The target is a putative membrane protein from Pedobacter.

Target sequence: MRSKTILIALLSSVSLLAACSGNSNNDRPKGSANDTATMASAGSSNADTAVNVTSSEEDNIYYKAVVFGMLQVETAKLAITQSSDPKVKVLAGTVVKDYRKPIAEIKKIAEDKGVRMPVILPFSDQDRVTALEKLKGKDFDKQYLRMLLSEHEKAVKFLTEASNDSDAATSAFALNTLPVTEGHLKKAATIKL

Starting binder sequence: GFDFGQFILDLLDFNLENGIDEFPESDDDDASGDEIVATYFAENPERFARLMPFRARRAAAAA

Co-folded model of the target and the binder:
């Protein structure tokens, strides 16, 4: 299957890889983020302005939620077209339907807070989408559901944490999105391939 | 044959344009795509008359 989805994914992959040099521009070791988890987390990294926290830009609810939502919509669109299982197609359609508004909402919250968001999927997630697209039949369905279950479990965790956030817009977003995420997780777990 | 995936894509766009929340369910483990569509229209009887012209216009535009 020569897919015209290559059209968008290729442009995104090349652009993101070349532009995603933030981890090389900063020259900070990844271990620095682990060290900051010891109590004086990213807040002690001279966060006088929102623009100087490059190494922690991916370790926040806004980034996690946006990337999760984008990944779910992209993989679900593949499943709608490539899955041969009607239950998988319906679940995938439900995922696309259910994350349109939450993605827009969390992007707006992030914008209001001056937090930079990815415009396209990060390169590593693009690679996962490409790998999924290459699978066929039952192998596609099994991998799609495996990815969906794993990512939704992670999302339940970070949304649960965000539900206790002191920012009212953030905690409300998390509380509203949790039941949606849990519903998909429950439904996916019942699909027998 | 019937392209259930294309039906799902068309329904997603139609519902978005019209502010509709109703979406097919797959509670029956053995339901085919055709049966899921039939159940959806049985539960939403006015939807057929609106969705079919929308799909026809999209199919014509894609040709």
């Amino acid at each position: 299957m020569r897919s015209k989805t290559i059209l968008i994914a290729l442009l995104s992959s090349v652009s993101l890889l070349a532009a995603c040099s933030g981890n090389s521009n900063n020259d900070r070791p990844k271990g620095s983020a682990n060290d900051t988890a010891t109590m004086a987390s990213a807040g002690s990294s001279n966060a006088d302005t929102a623009v100087n926290v490059t190494s922690s830009e991916e370790d926040n609810i806004y980034y996690k939620a946006v990337v999760f939502g984008m990944l779910q919509v992209e993989t679900a669109k593949l499943a709608i077209t490539q899955s041969s299982d009607p239950k998988v197609k319906v679940l995938a359609g439900t995922v696309v339907k259910d994350y349109r508004k939450p993605i827009a909402e969390i992007k707006k919250i992030a914008e209001d807070k001056g937090v930079r968001m990815p415009v396209i999927l990060p390169f590593s997630d693009q690679d996962r989408v490409t790998a999924l697209e290459k699978l066929k039949g039952k192998d596609f369905d099994k991998q799609y559901l495996r990815m969906l279950l794993s990512e939704h479990e992670k999302a339940v965790k970070f949304l649960t944490e965000a539900s206790n956030d002191s920012d009212a817009a953030t905690s409300a977003f998390a509380l509203n999105t949790l039941p949606v995420t849990e519903g998909h997780l429950k439904k996916a777990a019942t699909i027998k391939l | 044959g019937f392209d259930f995936g294309q039906f799902i894509l068309d329904l997603l766009d139609f519902n978005l344009e019209n502010g509709i929340d109703e979406f097919p369910e797959s509670d029956d483990d053995d339901a085919s795509g055709d049966e899921i569509v039939a159940t959806y229209f049985a539960e939403n009887p006015e939807r057929f008359a609106r969705l079919m012209p929308f799909r026809a216009r999209r199919a014509a535009a894609a040709a």

All structures and binding outcomes described here are computed predictions, not measurements.

## Design 1

The starting binder, the current lead, changes leucine 16 to aspartate and serine 26 to aspartate. Leu16, in the first helix, rests against target Arg100, while Ser26, in the loop, meets target Lys87 and Val90.

Predicted binding weakens. The binder shifts, and Asp26 keeps both neighbors, but Asp16 only grazes Arg100. Despite its complementary charge, aspartate may be too short and polar to replace leucine's packing.

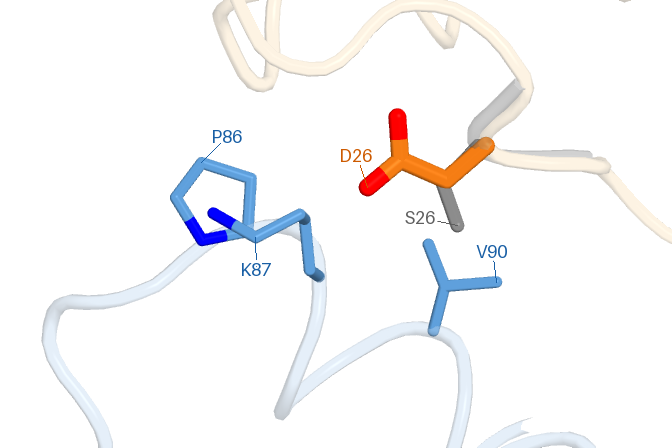
Serine 26 to aspartate near target Pro86, Lys87 and Val90, with the old side chain gray, the new one orange and target residues blue. Dashes in these pictures mark polar contacts in a single prediction; the discussion ignores those that don't recur across predictions.

## Design 2

Leucine 12 changes to lysine and glutamate 25 to threonine. Leu12, in the first helix, packs against target Gly93, Val96 and Lys97 and makes a backbone hydrogen bond with Arg100. Loop residue Glu25 brushes target Val90 and Lys187.

Predicted affinity is greatly reduced, and no reliable pose emerges. Lysine probably suits this spot poorly, bringing positive charge to a nonpolar patch bordered by basic residues.

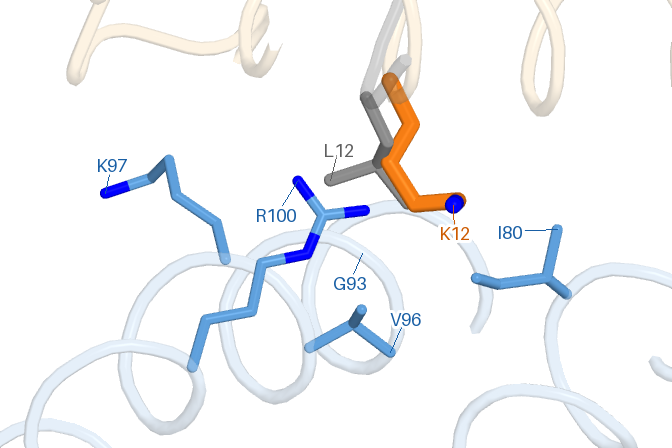
Leucine 12 to lysine near target Gly93, Val96, Lys97 and Arg100.

## Design 3

Leucine 12 changes to isoleucine and isoleucine 36 to alanine. Leu12 covers the target's Val96 patch, and Ile36, in the second helix, covers target Pro86 and Val90.

With these substitutions, contact is expected to weaken sharply. The binder's placement becomes uncertain. Isoleucine branches nearer the backbone than leucine and may fit badly, while alanine gives up nonpolar surface.

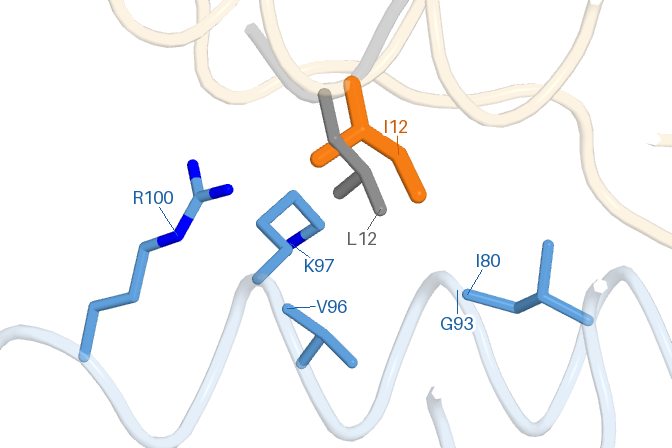
Leucine 12 to isoleucine near target Gly93, Val96 and Lys97.

## Design 4

Glycine 5 changes to methionine and leucine 12 to glutamine. Both lie in the first helix, Gly5 skimming target Ile80 and Lys89, and Leu12 lying against target Gly93, Val96 and Lys97.

Computed binding is much weaker than the current lead's, with no dependable complex. Glutamine may be too polar for the patch, or methionine too bulky for glycine's space.

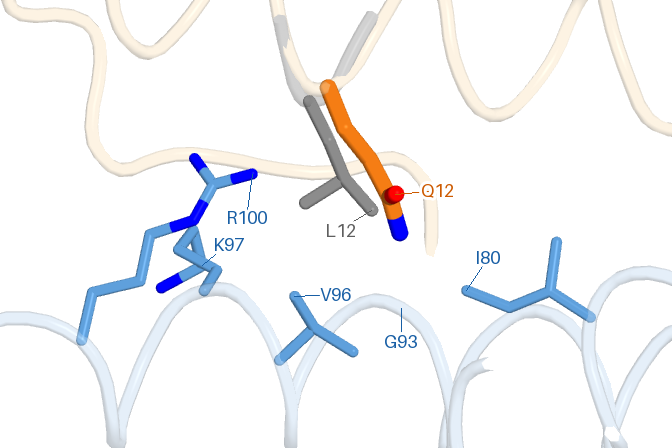
Leucine 12 to glutamine near target Gly93, Val96 and Lys97.

## Design 5

Leucine 16 changes to isoleucine and alanine 31 to arginine. Leu16 leans on target Arg100, and loop residue Ala31 lightly touches target Pro86.

Predicted affinity falls steeply. Ile16 still meets Arg100, and Arg31 makes a backbone hydrogen bond with target Lys87. However, the binder moves, losing Leu12's hydrogen bond and some packing by Ser26 and Ile36. With gains and losses mixed, the contacts do not explain so large a drop.

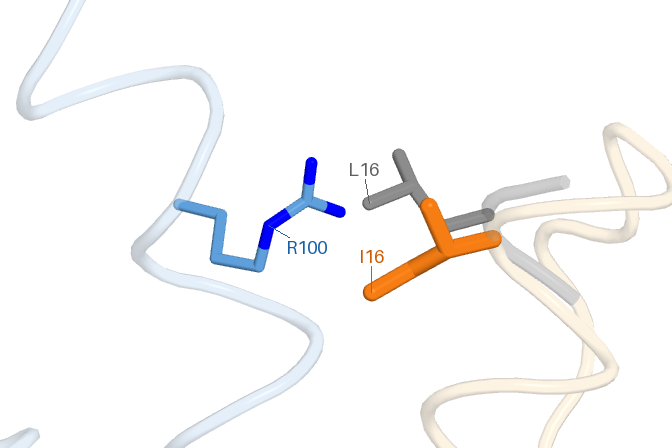
Leucine 16 to isoleucine beside target Arg100.

## Design 6

Leucine 9 changes to tyrosine and alanine 31 to glycine. Leu9, in the first helix, packs against target Ile80, while Ala31 grazes target Pro86.

Contact is predicted to weaken. Tyr9 nevertheless keeps Ile80, packs against target Lys77 and hydrogen bonds to its backbone, and Gly31 still grazes Pro86. The contacts offer no explanation, although glycine may loosen the loop.

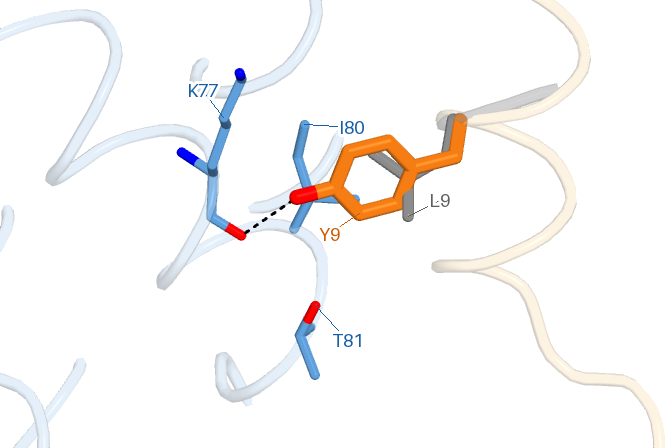
Leucine 9 to tyrosine near target Lys77, Ile80 and Thr81.

## Design 7

Leucine 12 changes to methionine and aspartate 29 to phenylalanine. Leu12 spans target Gly93, Val96, Lys97 and Arg100, and loop residue Asp29 just reaches target Lys87.

Modelled binding is greatly weakened. In a shifted pose, Met12 retains only Val96 and picks up target Ile80. Phe29 makes a backbone hydrogen bond with Lys87 and meets target Thr190 and Lys192, but binder Ile36 leaves target Pro86 and Val90. The loop's gains apparently cannot offset the helices' losses.

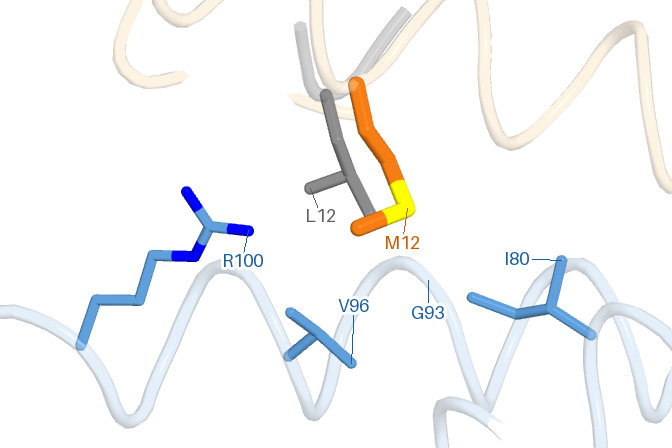
Leucine 12 to methionine near target Ile80, Gly93 and Val96.

## Design 8

Leucine 12 changes to aspartate and phenylalanine 23 to asparagine. Leu12 and loop residue Phe23 both contact target Gly93 and Lys97, with Leu12 also covering Val96 and Phe23 covering Thr94.

Computed affinity drops heavily, and no credible pose remains. Two small polar side chains probably cannot cover the target helix as the nonpolar pair does.

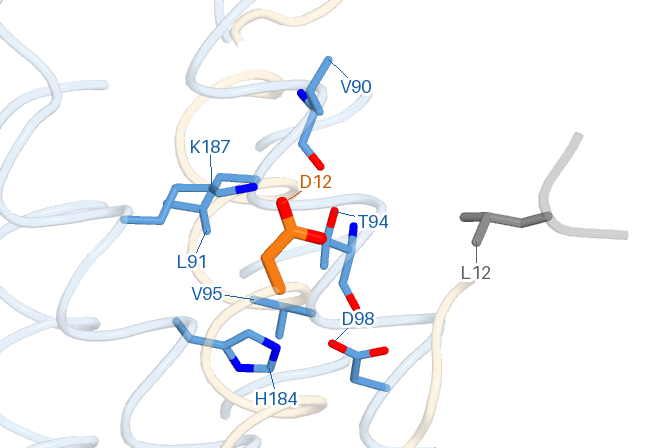
Leucine 12 to aspartate, shown with target residues including Val90, Thr94 and Asp98.

## Design 9

Phenylalanine 23 changes to lysine and isoleucine 36 to tryptophan. Phe23 lies over target Gly93, Thr94 and Lys97, and Ile36 over target Pro86 and Val90.

Contact is expected to weaken severely, leaving the binder's position unresolved. Lysine removes a flat ring and adds positive charge near Lys97, while tryptophan may crowd its site.

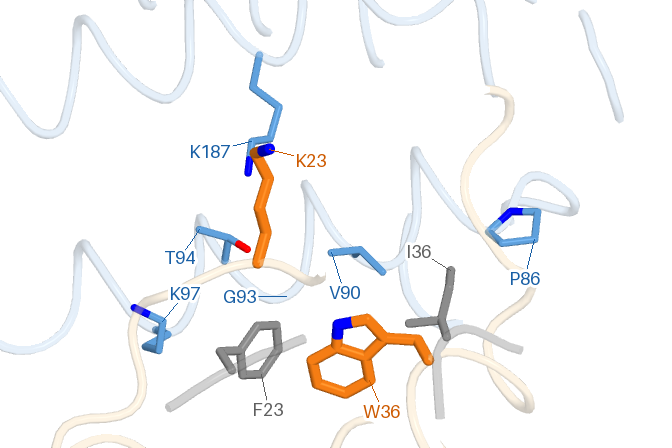
Phenylalanine 23 to lysine and isoleucine 36 to tryptophan, with target Pro86, Val90, Gly93, Thr94 and Lys97.

## Design 10

Leucine 9 changes to phenylalanine and glycine 33 to serine. Leu9 contacts target Ile80, and Gly33, in the second helix, skims target Pro86.

Predicted binding is far below the current lead's, without a trustworthy pose. Since tyrosine finds room at position 9 in design 6, ring size alone is an unlikely cause. Serine may disturb the second helix, but the reason is unclear.

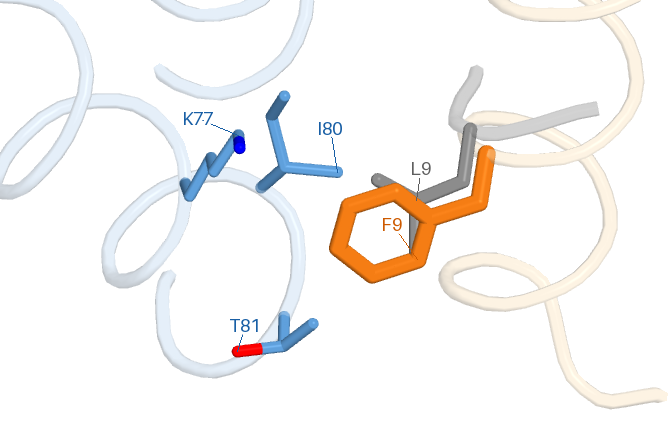
Leucine 9 to phenylalanine near target Lys77, Ile80 and Thr81.

## Design 11

Leucine 12 changes to phenylalanine and leucine 16 to histidine. A helical turn apart, these leucines cover target Gly93, Val96, Lys97 and Arg100.

Predicted affinity is much reduced, and no convincing complex forms. Rigid rings may be unable to nestle against this surface as the leucines do.

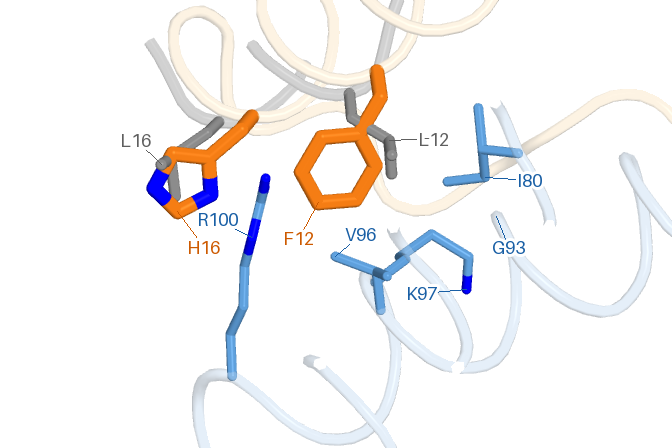
Leucine 12 to phenylalanine and leucine 16 to histidine near target Val96, Lys97 and Arg100.

## Design 12

Glycine 5 changes to glutamate and serine 26 to lysine. Gly5 passes close to target Ile80 and Lys89, while Ser26 meets target Lys87 and Val90.

Contact is predicted to weaken greatly, with no well-defined pose. Lys26 may repel Lys87, and glutamate, like methionine in design 4, may need more room than position 5 offers.

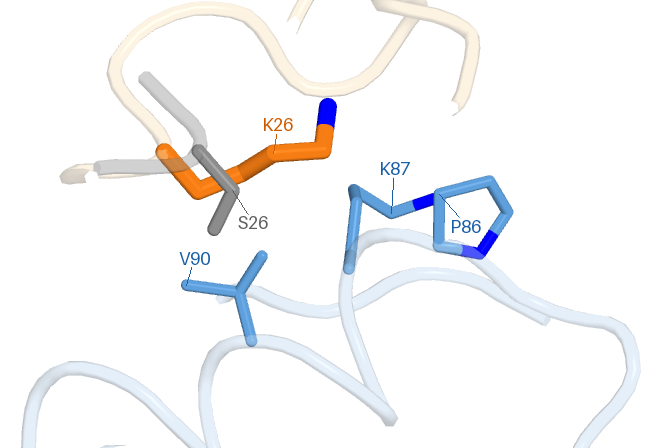
Serine 26 to lysine near target Pro86, Lys87 and Val90.

## Design 13

Phenylalanine 23 changes to tyrosine and aspartate 29 to glutamate. Phe23 rests on target Gly93, Thr94 and Lys97, and Asp29 brushes target Lys87.

Predicted binding improves, and this design becomes the current lead, carrying both substitutions forward. Tyr23 keeps the ring's contacts, adds target Val90 and hydrogen bonds to its backbone. Glu29 makes a backbone hydrogen bond with Lys87 and reaches target Thr190.

As the binder shifts, its Glu25 packs against target Lys187, Asp27 forms a salt bridge with that lysine, and Asp28 gains a backbone hydrogen bond with Lys87. This anchoring of the acidic loop seems to outweigh the loss of Leu12's hydrogen bond and some packing by Ser26 and Ile36.

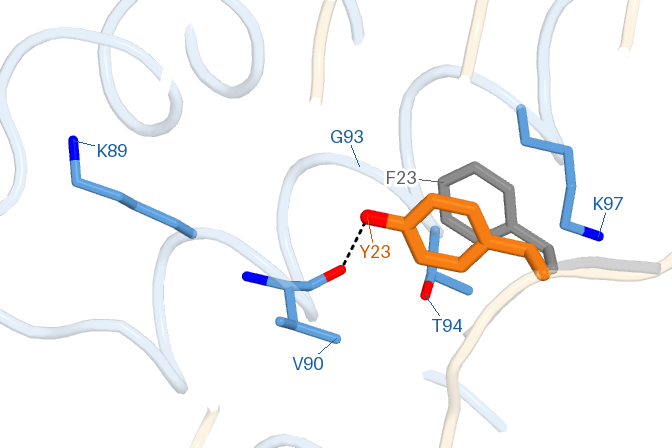
Phenylalanine 23 to tyrosine near target Val90, Gly93, Thr94 and Lys97.

## Design 14

Aspartate 13 changes to glutamate and proline 24 to histidine. In the current lead, Asp13 of the first helix only grazes target Arg100, and loop residue Pro24 skims target Val90 and Thr94.

Modelled affinity is sharply reduced, and no reliable placement is found. Such light contacts do not explain this, though proline's rigidity may help position the neighboring Tyr23.

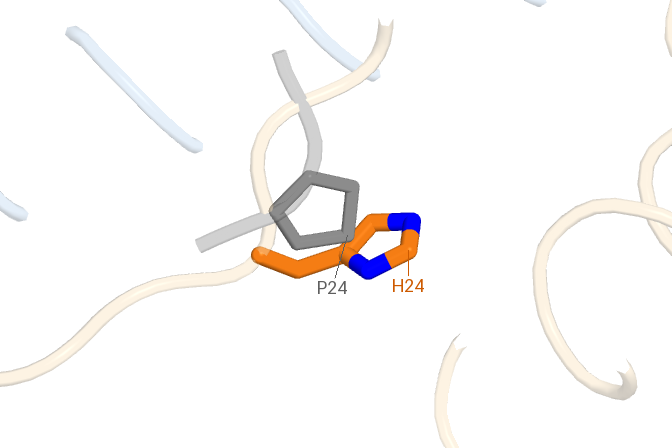
Proline 24 to histidine, with no target residue close enough to draw.

## Design 15

Glycine 1 changes to glutamine and tyrosine 23 back to phenylalanine. Terminal Gly1 brushes target Val14, while Tyr23 hydrogen bonds to target Val90 and packs from there to Lys97.

Contact is expected to weaken. Gln1 finds no lasting partner. Phe23 keeps target Gly93, Thr94 and Lys97 but loses Val90, and the binder's Glu25, Asp27 and Asp28 lose their hold on target Lys187 and Lys87. This suggests that the tyrosine hydroxyl helps seat the loop, although Gln1 may also contribute to the decline.

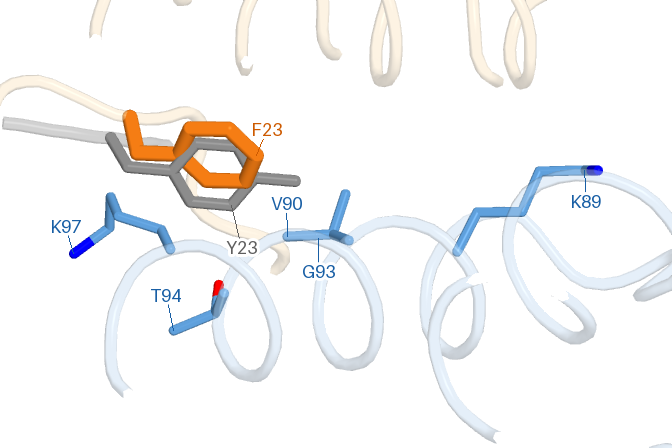
Tyrosine 23 to phenylalanine near target Val90, Gly93, Thr94 and Lys97.

## Design 16

Glutamate 25 changes to aspartate and aspartate 34 to tyrosine. Glu25 packs against target Lys187, and Asp34, in the second helix, lightly touches target Pro86.

Computed binding strengthens, so both substitutions pass into the current lead. Asp25 forms a salt bridge with Lys187, and Tyr34 packs against Pro86. With the pose adjusted, binder Ile8 gains target Lys89 and Val90, and Ser26 makes a backbone hydrogen bond with Lys187. The shorter acid may place its charge better, and aromatic rings generally pair well with proline; either could underlie the gain.

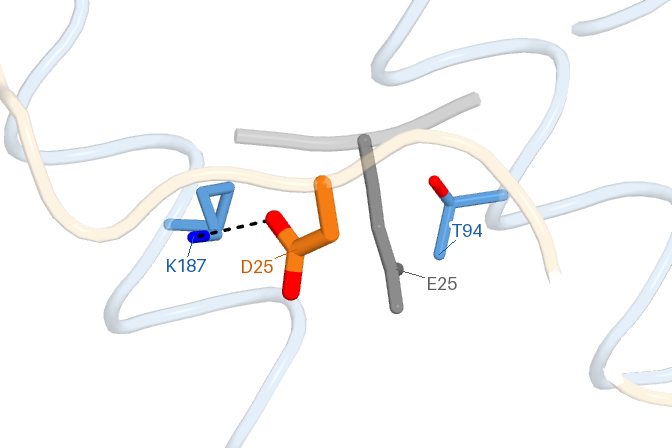
Glutamate 25 to aspartate near target Thr94 and Lys187.

## Design 17

Leucine 16 changes to phenylalanine and isoleucine 36 to threonine. Leu16 rests against target Arg100, while Ile36 now only skims target Lys87 and Val90.

Predicted affinity is greatly reduced. Phe16 still meets Arg100, Thr36 has no persistent partner, and the shifted binder gains a salt bridge from Asp21 to target Lys97. These modest changes do not explain the drop, though Ile36 might support the binder's own fold.

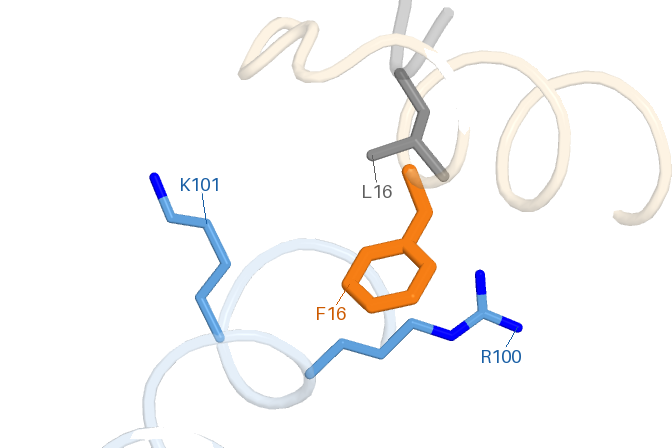
Leucine 16 to phenylalanine near target Arg100 and Lys101.

## What the target favors

Design 16 is the best overall, carrying Tyr23, Asp25, Glu29 and Tyr34. It is predicted to bind far better than the starting binder, with a confidently modelled interface.

Final sequence: GFDFGQFILDLLDFNLENGIDEYPDSDDEDASGYEIVATYFAENPERFARLMPFRARRAAAAA

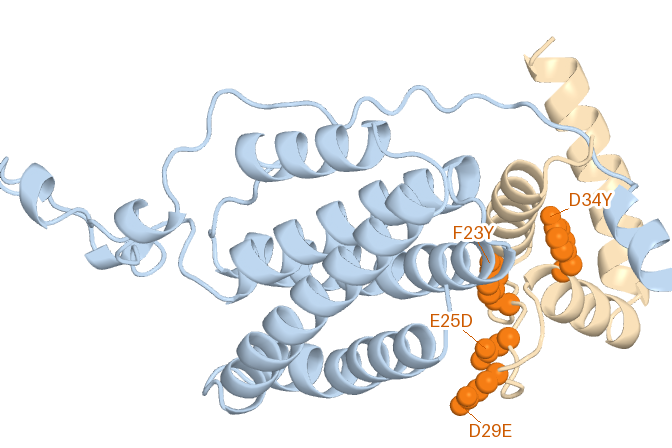
The final complex, with the target pale blue, the binder pale orange and side chains that differ from the start as orange spheres.

The predictions favor nonpolar packing along the target's helices, flanked by acids that meet its basic residues. In the binder's first helix, Phe4, Ile8, Leu9 and Leu12 cover target Ile80, Pro86, Lys89, Val90, Gly93 and Val96, while Asp13 forms a salt bridge with target Arg100 and Leu16 packs against it.

The binder's loop is best served by tyrosine at 23, offering a ring and a hydrogen bond to target Val90, with aspartate at 25 for target Lys187 and glutamate at 29 near target Thr190. Backbone hydrogen bonds link binder Ser26 to Lys187, and Glu29 and Ala31 to target Lys87. Tyrosine at 34 covers target Pro86.

The predictions argue against replacing the binder's leucines at 9, 12 and 16, even with other nonpolar residues, against adding positive charge near the target's lysines, and against altering binder Gly5, Pro24 or Ile36. Because every design pairs two substitutions, these preferences are inferences, best supported at positions 12, 16 and 23, where several variants agree.